Design notes on a minibinder for a CLIP-associating protein 2-like domain

The target is CLIP-associating protein 2-like isoform X1 from the marine sponge Dysidea avara, shown here as a stretch that may be one domain of the protein. Proteins of this family bind microtubules and help regulate their growth. All structures and binding outcomes in these notes are computed, and nothing has been measured.

Target sequence: MLKSKPELLKDYTEMTITKVLNAYCNEVAEMSRTAEDIFSPLAALVEPHPTLELLGPMLQSEPHPMLLGLIKLLMKVISNCSKDLLQQKVKELSQGLVKAFSHTESAVRKASVFCMVSLHTVMGEEFKPHLSKLSTSQMKLLDLYIKKQAANGHL

The binder is a 66-residue minibinder. Its first two helices and the loop between them face the target. Each design below changes the current lead, and the lead moves only when a design is expected to bind better.

Starting binder: MKKNLESFKKLRDALLSIAKSGSIEVLKFVLEILENLIKITEGSEIKEEAKKLYDAVKKKEKKKMQ

Predicted structure:
């Protein structure tokens, strides 16, 4: 039968991610905390490519608190991506993350930095050309966290 | 993409911990996630573990609704 397993997996994966992100945005702290606790194990389970195809456009358009939740999930997904996949997506992802690094909410700015570190961990110096719009102070802060991560995870 | 057994076990453990003390609304949310996970794990040995977890959480949800 050729309603293919990849098509079904993609649909259920998107439904699951959407449910978890909506729960993250719930006004009840228990629900939001529950959703956040799921991000890491969920990111390790889902297919990276269709997940980036879902999250990429959302990164461009979603406001806080959805924006914060999706950046937190995205950094976990990136840790499981191949370099080749990230190269395909890096322009879109970096545009959204650069914008998020100037967000009014400090939590959003912090999450954007950690997500950029995740990108750099997988892509290396090929990531940096996409960051030309960062201010000098923003780039200095990011370089500090990249250096810390490189010292811990170069193995 | 292949399903990662260790990743599923980590998700299972997270959902079990959540369900142990979660409110009715959290239990309903966990059940919705598990319905999708059962579909995602279709055709793998992980599906039976996902179904067992669903049944356990459903039982807890029914007790709280009473």
């Amino acid at each position: 039968m050729l309603k293919s397993k990849p098509e079904l997996l993609k649909d259920y994966t998107e439904m699951t991610i959407t449910k978890v992100l909506n729960a993250y945005c719930n006004e009840v702290a228990e629900m939001s905390r529950t959703a956040e606790d799921i991000f890491s194990p969920l990111a390790a389970l889902v297919e990276p490519h269709p997940t980036l195809e879902l999250l990429g456009p959302m990164l461009q358009s979603e406001p806080h608190p959805m924006l914060l939740g999706l950046i937190k999930l995205l950094m976990k997904v990136i840790s499981n991506c191949s370099k080749d996949l990230l190269q395909q997506k890096v322009k879109e992802l970096s545009q959204g993350l650069v914008k998020a690094f100037s967000h009014t909410e400090s939590a959003v700015r912090k999450a954007s930095v950690f997500c950029m570190v995740s990108l750099h961990t997988v892509m290396g110096e090929e990531f940096k050309p996409h960051l030309s719009k960062l201010s000098t102070s923003q780039m200095k802060l990011l370089d500090l966290y990249i250096k810390k991560q490189a010292a811990n995870g170069h193995l | 993409m292949k399903k990662n057994l260790e990743s599923f076990k980590k998700l299972r453990d997270a959902l079990l911990s959540i369900a142990k003390s979660g409110s009715i609304e959290v239990l309903k949310f966990v059940l919705e996630i598990l319905e999708n996970l059962i579909k995602i794990t279709e055709g793998s040995e992980i599906k039976e573990e996902a179904k067992k977890l669903y049944d356990a959480v459903k039982k807890k949800e029914k007790k709280k609704m009473q």

The site is built from target helices and mixes greasy and polar residues. In the starting model, binder helix 1 runs along the target's Thr34, Ile38, Pro41, Ala44 and Leu45, with Ser7, Leu11, Leu15 and Ile18 facing them. Binder helix 2 covers the target's Leu9, Tyr12, Thr16, Lys19, Val20, Ala23 and Met31. Phe29 is its broadest contact, and Glu32 forms a salt bridge with the target's Lys19. In the loop, Ser23 hydrogen-bonds to the target's Glu30.

The first design carries K2F + F8Q + K10R, all on helix 1. It is expected to reduce affinity, so the start remains the current lead. Lys2 only grazes the target's Glu47, and Phe2 finds no lasting partner. Residue 8 stays at the fringe of the target's Leu45 as Phe or Gln. Arg10 gains a hydrogen bond to the target's Ser40, where Lys10 had merely brushed Pro41. These contacts don't account for the drop.

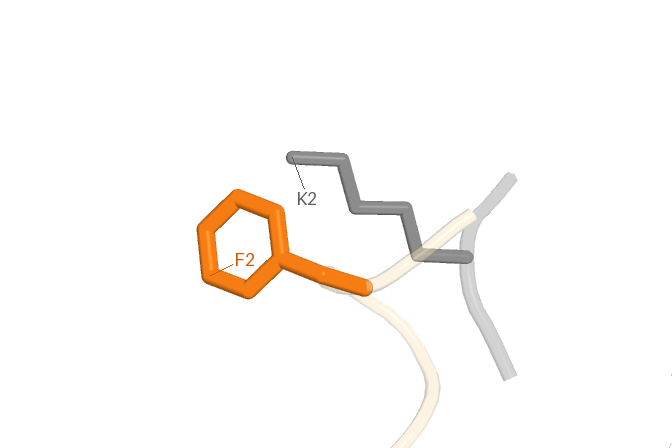
The K2F swap, with the old side chain in gray and the new one in orange; no target residue is close enough to be drawn. Dashes in these pictures mark polar contacts in a single prediction; only those that persist from model to model count as bonds in the text.

The next design combines L11V + F29M + K39R. It is expected to reduce affinity strongly, and the lead is unchanged. Phe29 touches the target's Val20, Ala23, Met31, Thr34 and Ile38, while Met29 keeps only Met31 and Thr34. Val11 still meets the target's Pro41 and adds Leu45, and Arg39 stays against Tyr12 as Lys39 did. The likely cost is the lost aromatic contact at position 29, though the swaps were made together.

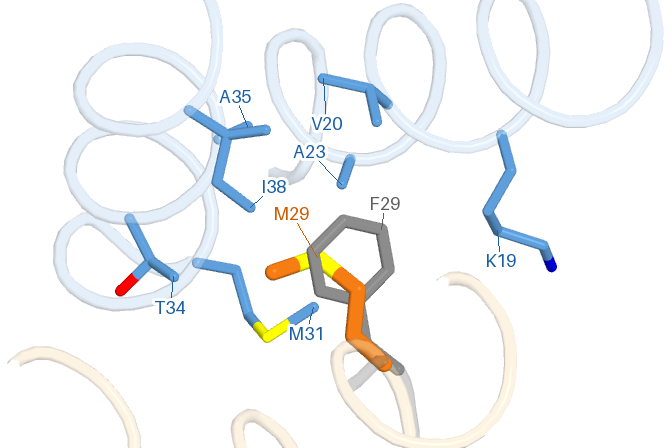
The F29M swap beside the target's Lys19, Val20, Ala23, Met31, Thr34, Ala35 and Ile38.

K3H + S7F + V26P follows, again on the starting binder. It is expected to reduce affinity strongly, so the lead holds. Ser7 hydrogen-bonds to the backbone of the target's Ala44. Phe7 still touches Ala44 and Leu45, but its side chain cannot form that bond, which probably hurts. Pro26 loses Val26's contacts with the target's Glu30 and Met31, and Ser23's backbone hydrogen bond to Glu30 goes too. Residue 3 has no lasting target contact either way.

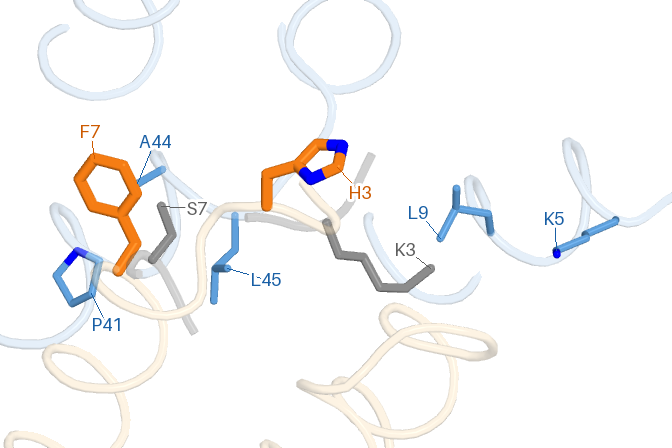
The S7F and K3H swaps near the target's Lys5, Leu9, Pro41, Ala44 and Leu45.

A14T + N36L + I40Q puts one swap on helix 1 and two on helix 2. It is expected to enhance affinity and becomes the current lead. Ala14 had only skimmed the target's Asp37 and Pro41; Thr14 sits firmly against both and reaches Ile38. Asn36 gives up a hydrogen bond to the target's Thr16, while Leu36 covers Met15, Thr16 and the length of Lys19. Gln40 trades Ile40's contact with Leu9 for hydrogen bonds to Thr13, Thr16 and the backbone of Tyr12. Broader contact from all three probably helps, but their shares can't be separated.

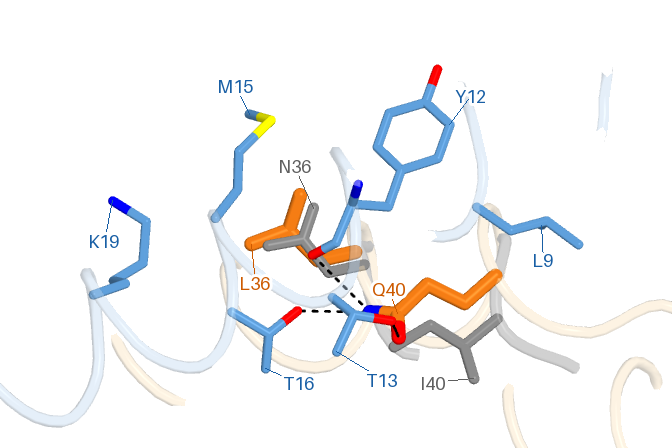
The I40Q and N36L swaps beside the target's Leu9, Tyr12, Thr13, Met15, Thr16 and Lys19.

On this new lead, the next design makes V26T + L34I + T41S, all on helix 2. It is expected to enhance affinity again, and it takes over as the current lead. Val26 rests against the target's Glu30, whereas Thr26 hydrogen-bonds to Glu30 and touches Thr34. Residues 34 and 41 have no lasting target contact before or after. Binder Glu42 loses a salt bridge with the target's Lys5, so the gain comes despite that loss. The new hydrogen bond is a possible reason, not an established one.

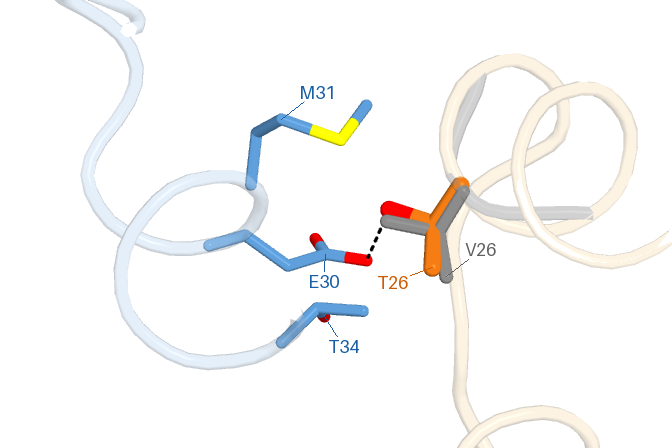
The V26T swap beside the target's Glu30, Met31 and Thr34.

T26V + L36N + Q40I returns three helix 2 positions to their starting residues. It is expected to leave affinity about the same, so the lead stays. Val26 gives up the hydrogen bond to the target's Glu30 but touches Glu30 and Met31. Asn36 regains its hydrogen bond to Thr16 and loses the contacts with Met15 and Lys19. Ile40 keeps Tyr12 and Thr13 without any hydrogen bonds. The greasy and polar options may roughly balance here, which also leaves the source of the earlier gains unclear.

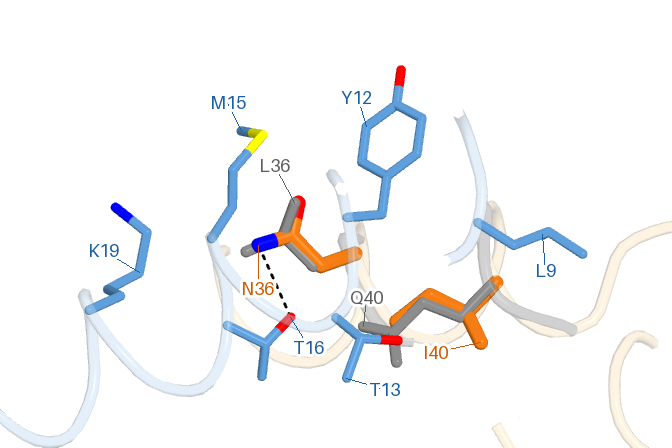
The Q40I and L36N swaps beside the target's Leu9, Tyr12, Thr13, Met15, Thr16 and Lys19.

N4S + F29R + E32D is tried next. It is expected to reduce affinity, and the lead is kept. Phe29 now reaches six target residues: Lys19, Val20, Ala23, Met31, Thr34 and Ile38. Arg29 holds only Met31. Asp32 keeps the salt bridge with the target's Lys19, and residue 4 grazes Leu45 as before. The likely problem is a charged side chain placed in a largely greasy patch.

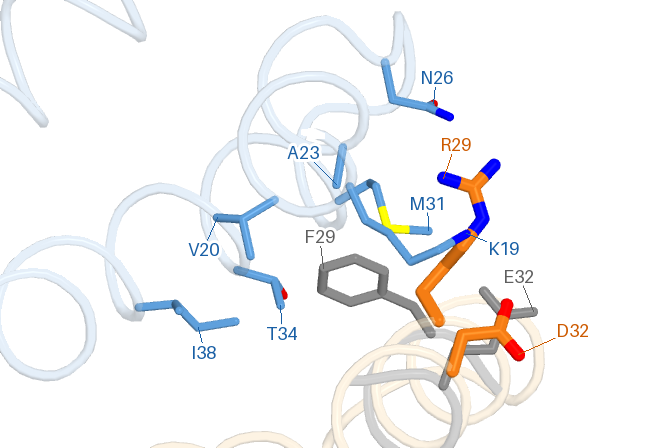
The F29R and E32D swaps near the target's Lys19, Val20, Ala23, Asn26, Met31, Thr34 and Ile38.

L11G + L37V + Q40G trims three side chains. It is expected to reduce affinity strongly, so the lead remains. Leu11 sits against the target's Pro41, which Gly11 merely brushes. Gln40's hydrogen bonds to Tyr12, Thr13 and Thr16 disappear, and Gly40 just skims Leu9 and Tyr12. Val37 stays at the edge of Leu45, like Leu37. Glycine has no side chain to fill either place, a probable cause of the loss, with no way to divide it between the two.

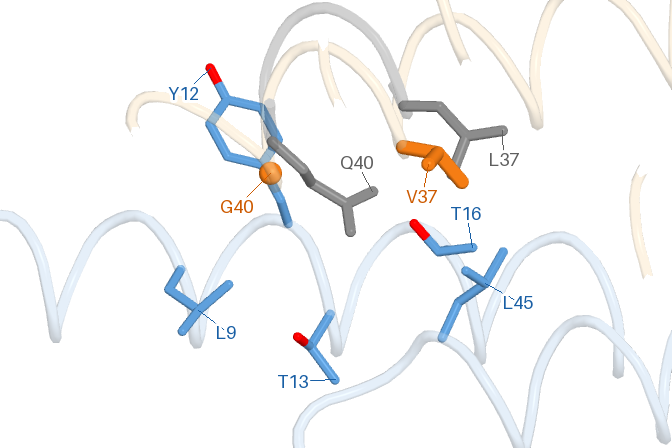
The Q40G and L37V swaps near the target's Leu9, Tyr12, Thr13, Thr16 and Leu45.

T26V + Q40M + I46V comes next, the last of these swaps lying on helix 3. It is expected to leave affinity about the same, and the lead does not move. Val26 again exchanges its hydrogen bond for contact with the target's Glu30 and Met31. Met40 drops Gln40's hydrogen bonds but keeps Tyr12 and Thr13 and adds Leu9. Ile46's slight touch on Leu45 is gone in Val46. Added greasy contact may offset the lost polar bonds.

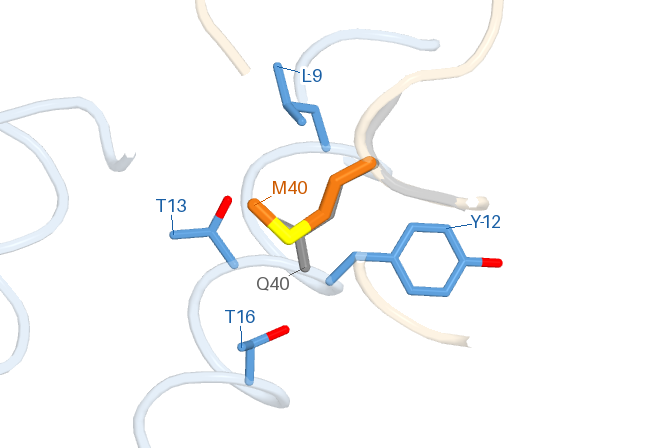
The Q40M swap, made alongside T26V and I46V, near the target's Leu9, Tyr12, Thr13 and Thr16.

T14V + T26V + Q40M keeps two of those swaps and adds one on helix 1. It is expected to leave affinity essentially unchanged, so the lead stands. Val14 holds the target's Asp37 and Pro41 just as Thr14 does, which suggests that the threonine's hydroxyl matters little. Val26 touches Glu30, Met31 and Thr34, and Met40 again covers Leu9, Tyr12 and Thr13.

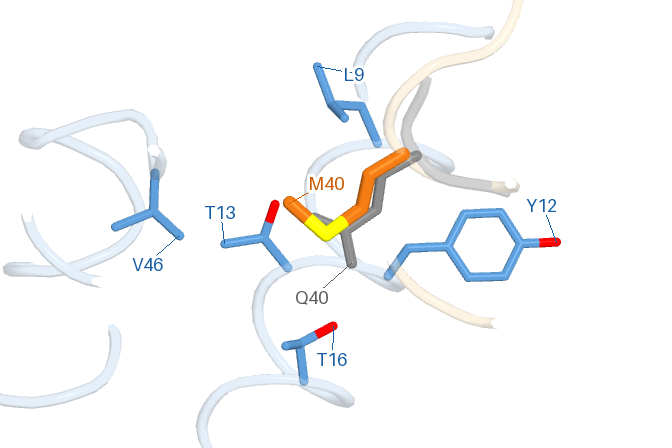
The Q40M swap, made alongside T14V and T26V, near the target's Leu9, Tyr12, Thr13, Thr16 and Val46.

E25P + T26N + Q40R changes the start of helix 2 and a position further along it. It is expected to have little effect on affinity, and the lead is retained. Pro25 grazes the target's Met31 as Glu25 did. Asn26 hydrogen-bonds to both Glu30 and Thr34. Arg40 keeps a hydrogen bond to Thr13, gains Leu9 and forms a salt bridge with the target's Glu47. That opposite-charge pairing may make up for Gln40's lost bonds to Tyr12 and Thr16.

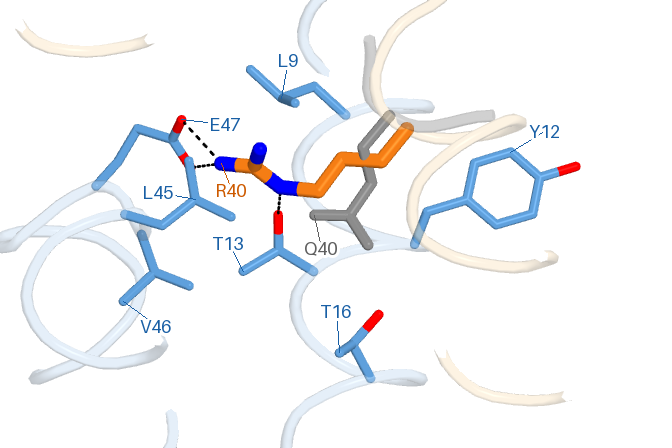
The Q40R swap near the target's Leu9, Tyr12, Thr13, Thr16, Leu45, Val46 and Glu47.

I18T + E32D + L36P spans both helices. It is expected to reduce affinity, leaving the lead in place. Thr18 keeps the target's Thr34 but loses Ile38. Asp32 no longer forms the side-chain salt bridge with Lys19; its backbone hydrogen-bonds to that residue instead. Pro36 touches Tyr12 and gives up Met15, Thr16 and Lys19. Proline fits poorly within a helix, which may contribute, but all three positions lose something.

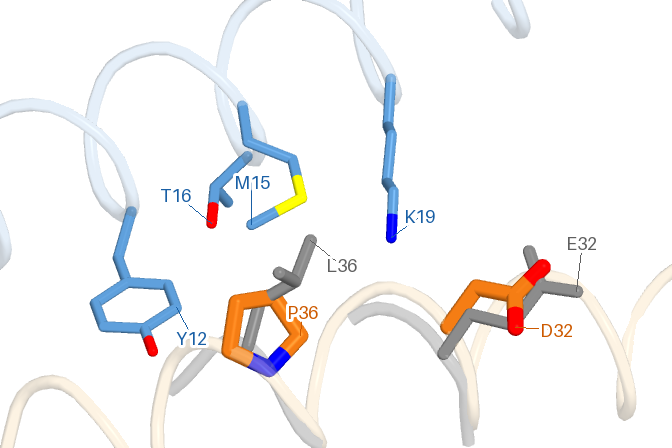
The L36P and E32D swaps beside the target's Tyr12, Met15, Thr16 and Lys19.

L15F + I18S + Q40H is the next set. It is expected to reduce affinity, so the lead is unchanged. Phe15 still meets the target's Ile38, as Leu15 does. Ser18 loses Ile38 and only skims Thr34. His40 keeps a hydrogen bond to Thr13 and touches Leu9 and Tyr12, but loses the bonds to Thr16 and the Tyr12 backbone. Small, polar Ser18 is probably a poor stand-in for greasy Ile18.

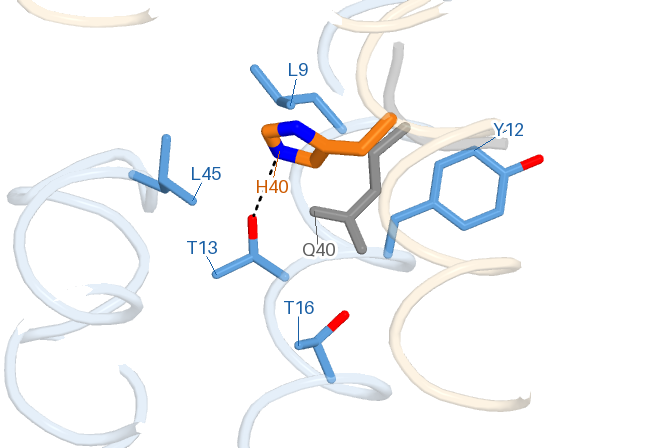
The Q40H swap near the target's Leu9, Tyr12, Thr13, Thr16 and Leu45.

K10E + L15F + L36P pairs two helix 1 swaps with one on helix 2. It is expected to reduce affinity strongly, and the lead holds. Glu10 sits more firmly against the target's Pro41 than Lys10 did, and Phe15 stays on Ile38. Pro36 leaves only glancing contact with Tyr12, Thr16 and Lys19, while Phe29 and Glu32 lose their contacts with Lys19. A proline disturbing helix 2 would fit this pattern, though it isn't isolated.

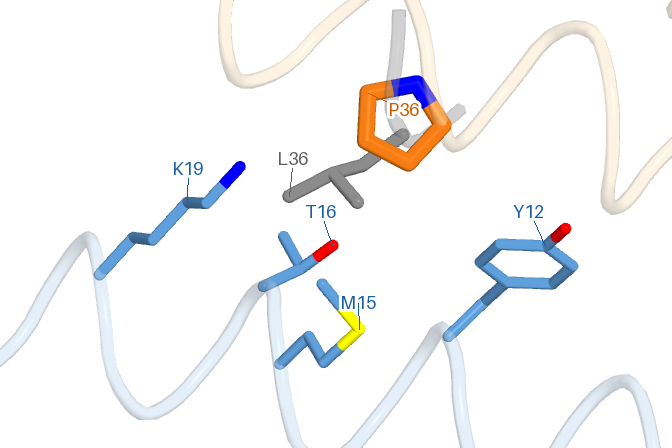
The L36P swap, made alongside K10E and L15F, beside the target's Tyr12, Met15, Thr16 and Lys19.

G22R + F29M + Q40Y alters the loop and helix 2. It is expected to reduce affinity, so the lead stays. Arg22 gains a good deal: contact with the target's Glu30, a hydrogen bond to Thr34 and a salt bridge with Asp37. Met29, however, loses Lys19, Val20 and Ile38, and Tyr40 keeps Leu9 and Tyr12 but none of Gln40's hydrogen bonds. The new charge pairing apparently doesn't repay those losses.

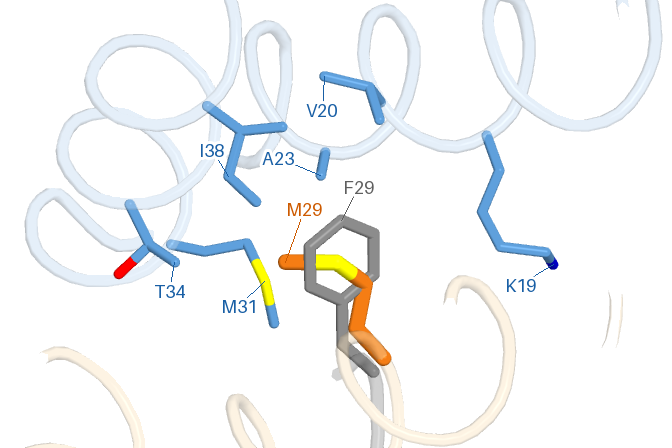
The F29M swap, made alongside G22R and Q40Y, beside the target's Lys19, Val20, Ala23, Met31, Thr34 and Ile38.

N4F + G22H + L36I adds bulk at two places and reshapes a third side chain. It is expected to reduce affinity strongly, and the lead is kept. Phe4 settles on the target's Leu45, and His22 on Glu30. Ile36 keeps Met15 and Lys19 but exchanges Thr16 for Tyr12. Elsewhere, Phe8 loses Leu45, Thr14 loses Asp37 and Ile33 loses Val20. These modest shifts don't explain so large a drop.

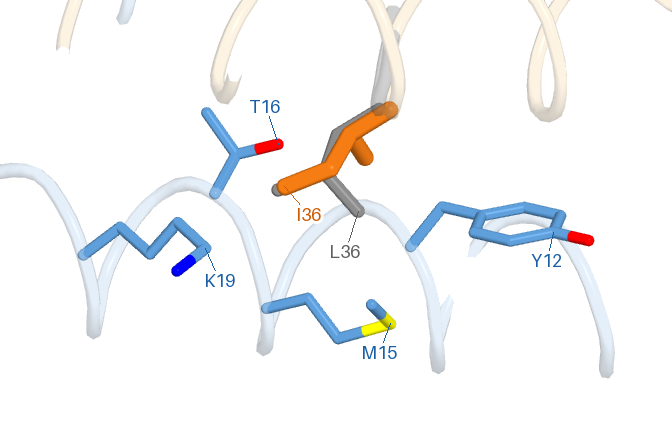
The L36I swap beside the target's Tyr12, Met15, Thr16 and Lys19.

The best design overall is therefore the one made with V26T + L34I + T41S on top of A14T + N36L + I40Q. It is expected to bind better than the start.

Final binder: MKKNLESFKKLRDTLLSIAKSGSIETLKFVLEIIELLIKQSEGSEIKEEAKKLYDAVKKKEKKKMQ

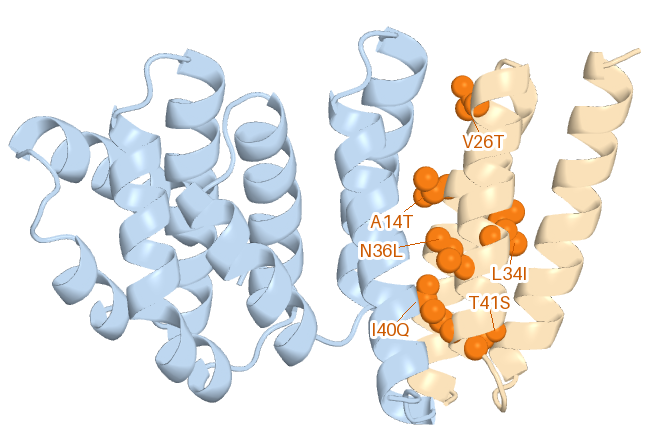
The whole final complex, with the target in pale blue, the binder in pale orange and the side chains that differ from the start as orange spheres.

What the predictions favor is a binder whose two helices cover the target's greasy patches while meeting its polar groups. Position 29 gives the most consistent signal: Phe spans Lys19 to Ile38 on the target, and every design with Met or Arg there is expected to bind worse. On helix 1, Leu11 against Pro41 and Ile18 against Thr34 and Ile38 look worth keeping, since the designs that shrink them all fall behind. Leu15 also looks safer than Phe, although its contact with Ile38 survives that swap. Each of these changes came with others, so the blame is shared.

Polar contacts matter too. Ser7 suits the Ala44 backbone, and Glu32 suits Lys19; Asp32 appears only in weaker designs, once with its salt bridge intact. Position 36 accepts Leu or Asn, while Pro and Ile appear only in designs that lose ground. Position 40 is forgiving: Gln, Ile, Met and Arg all seem workable, whereas Gly, His and Tyr come with losses. Position 26 tolerates Thr, Val or Asn, and position 14 takes Thr or Val.

The main things to avoid are a charged or smaller side chain in place of Phe29, glycine at contact positions and proline at position 36. New contacts alone are a poor guide, because Arg22 and Phe4 both gain them in designs expected to bind less well.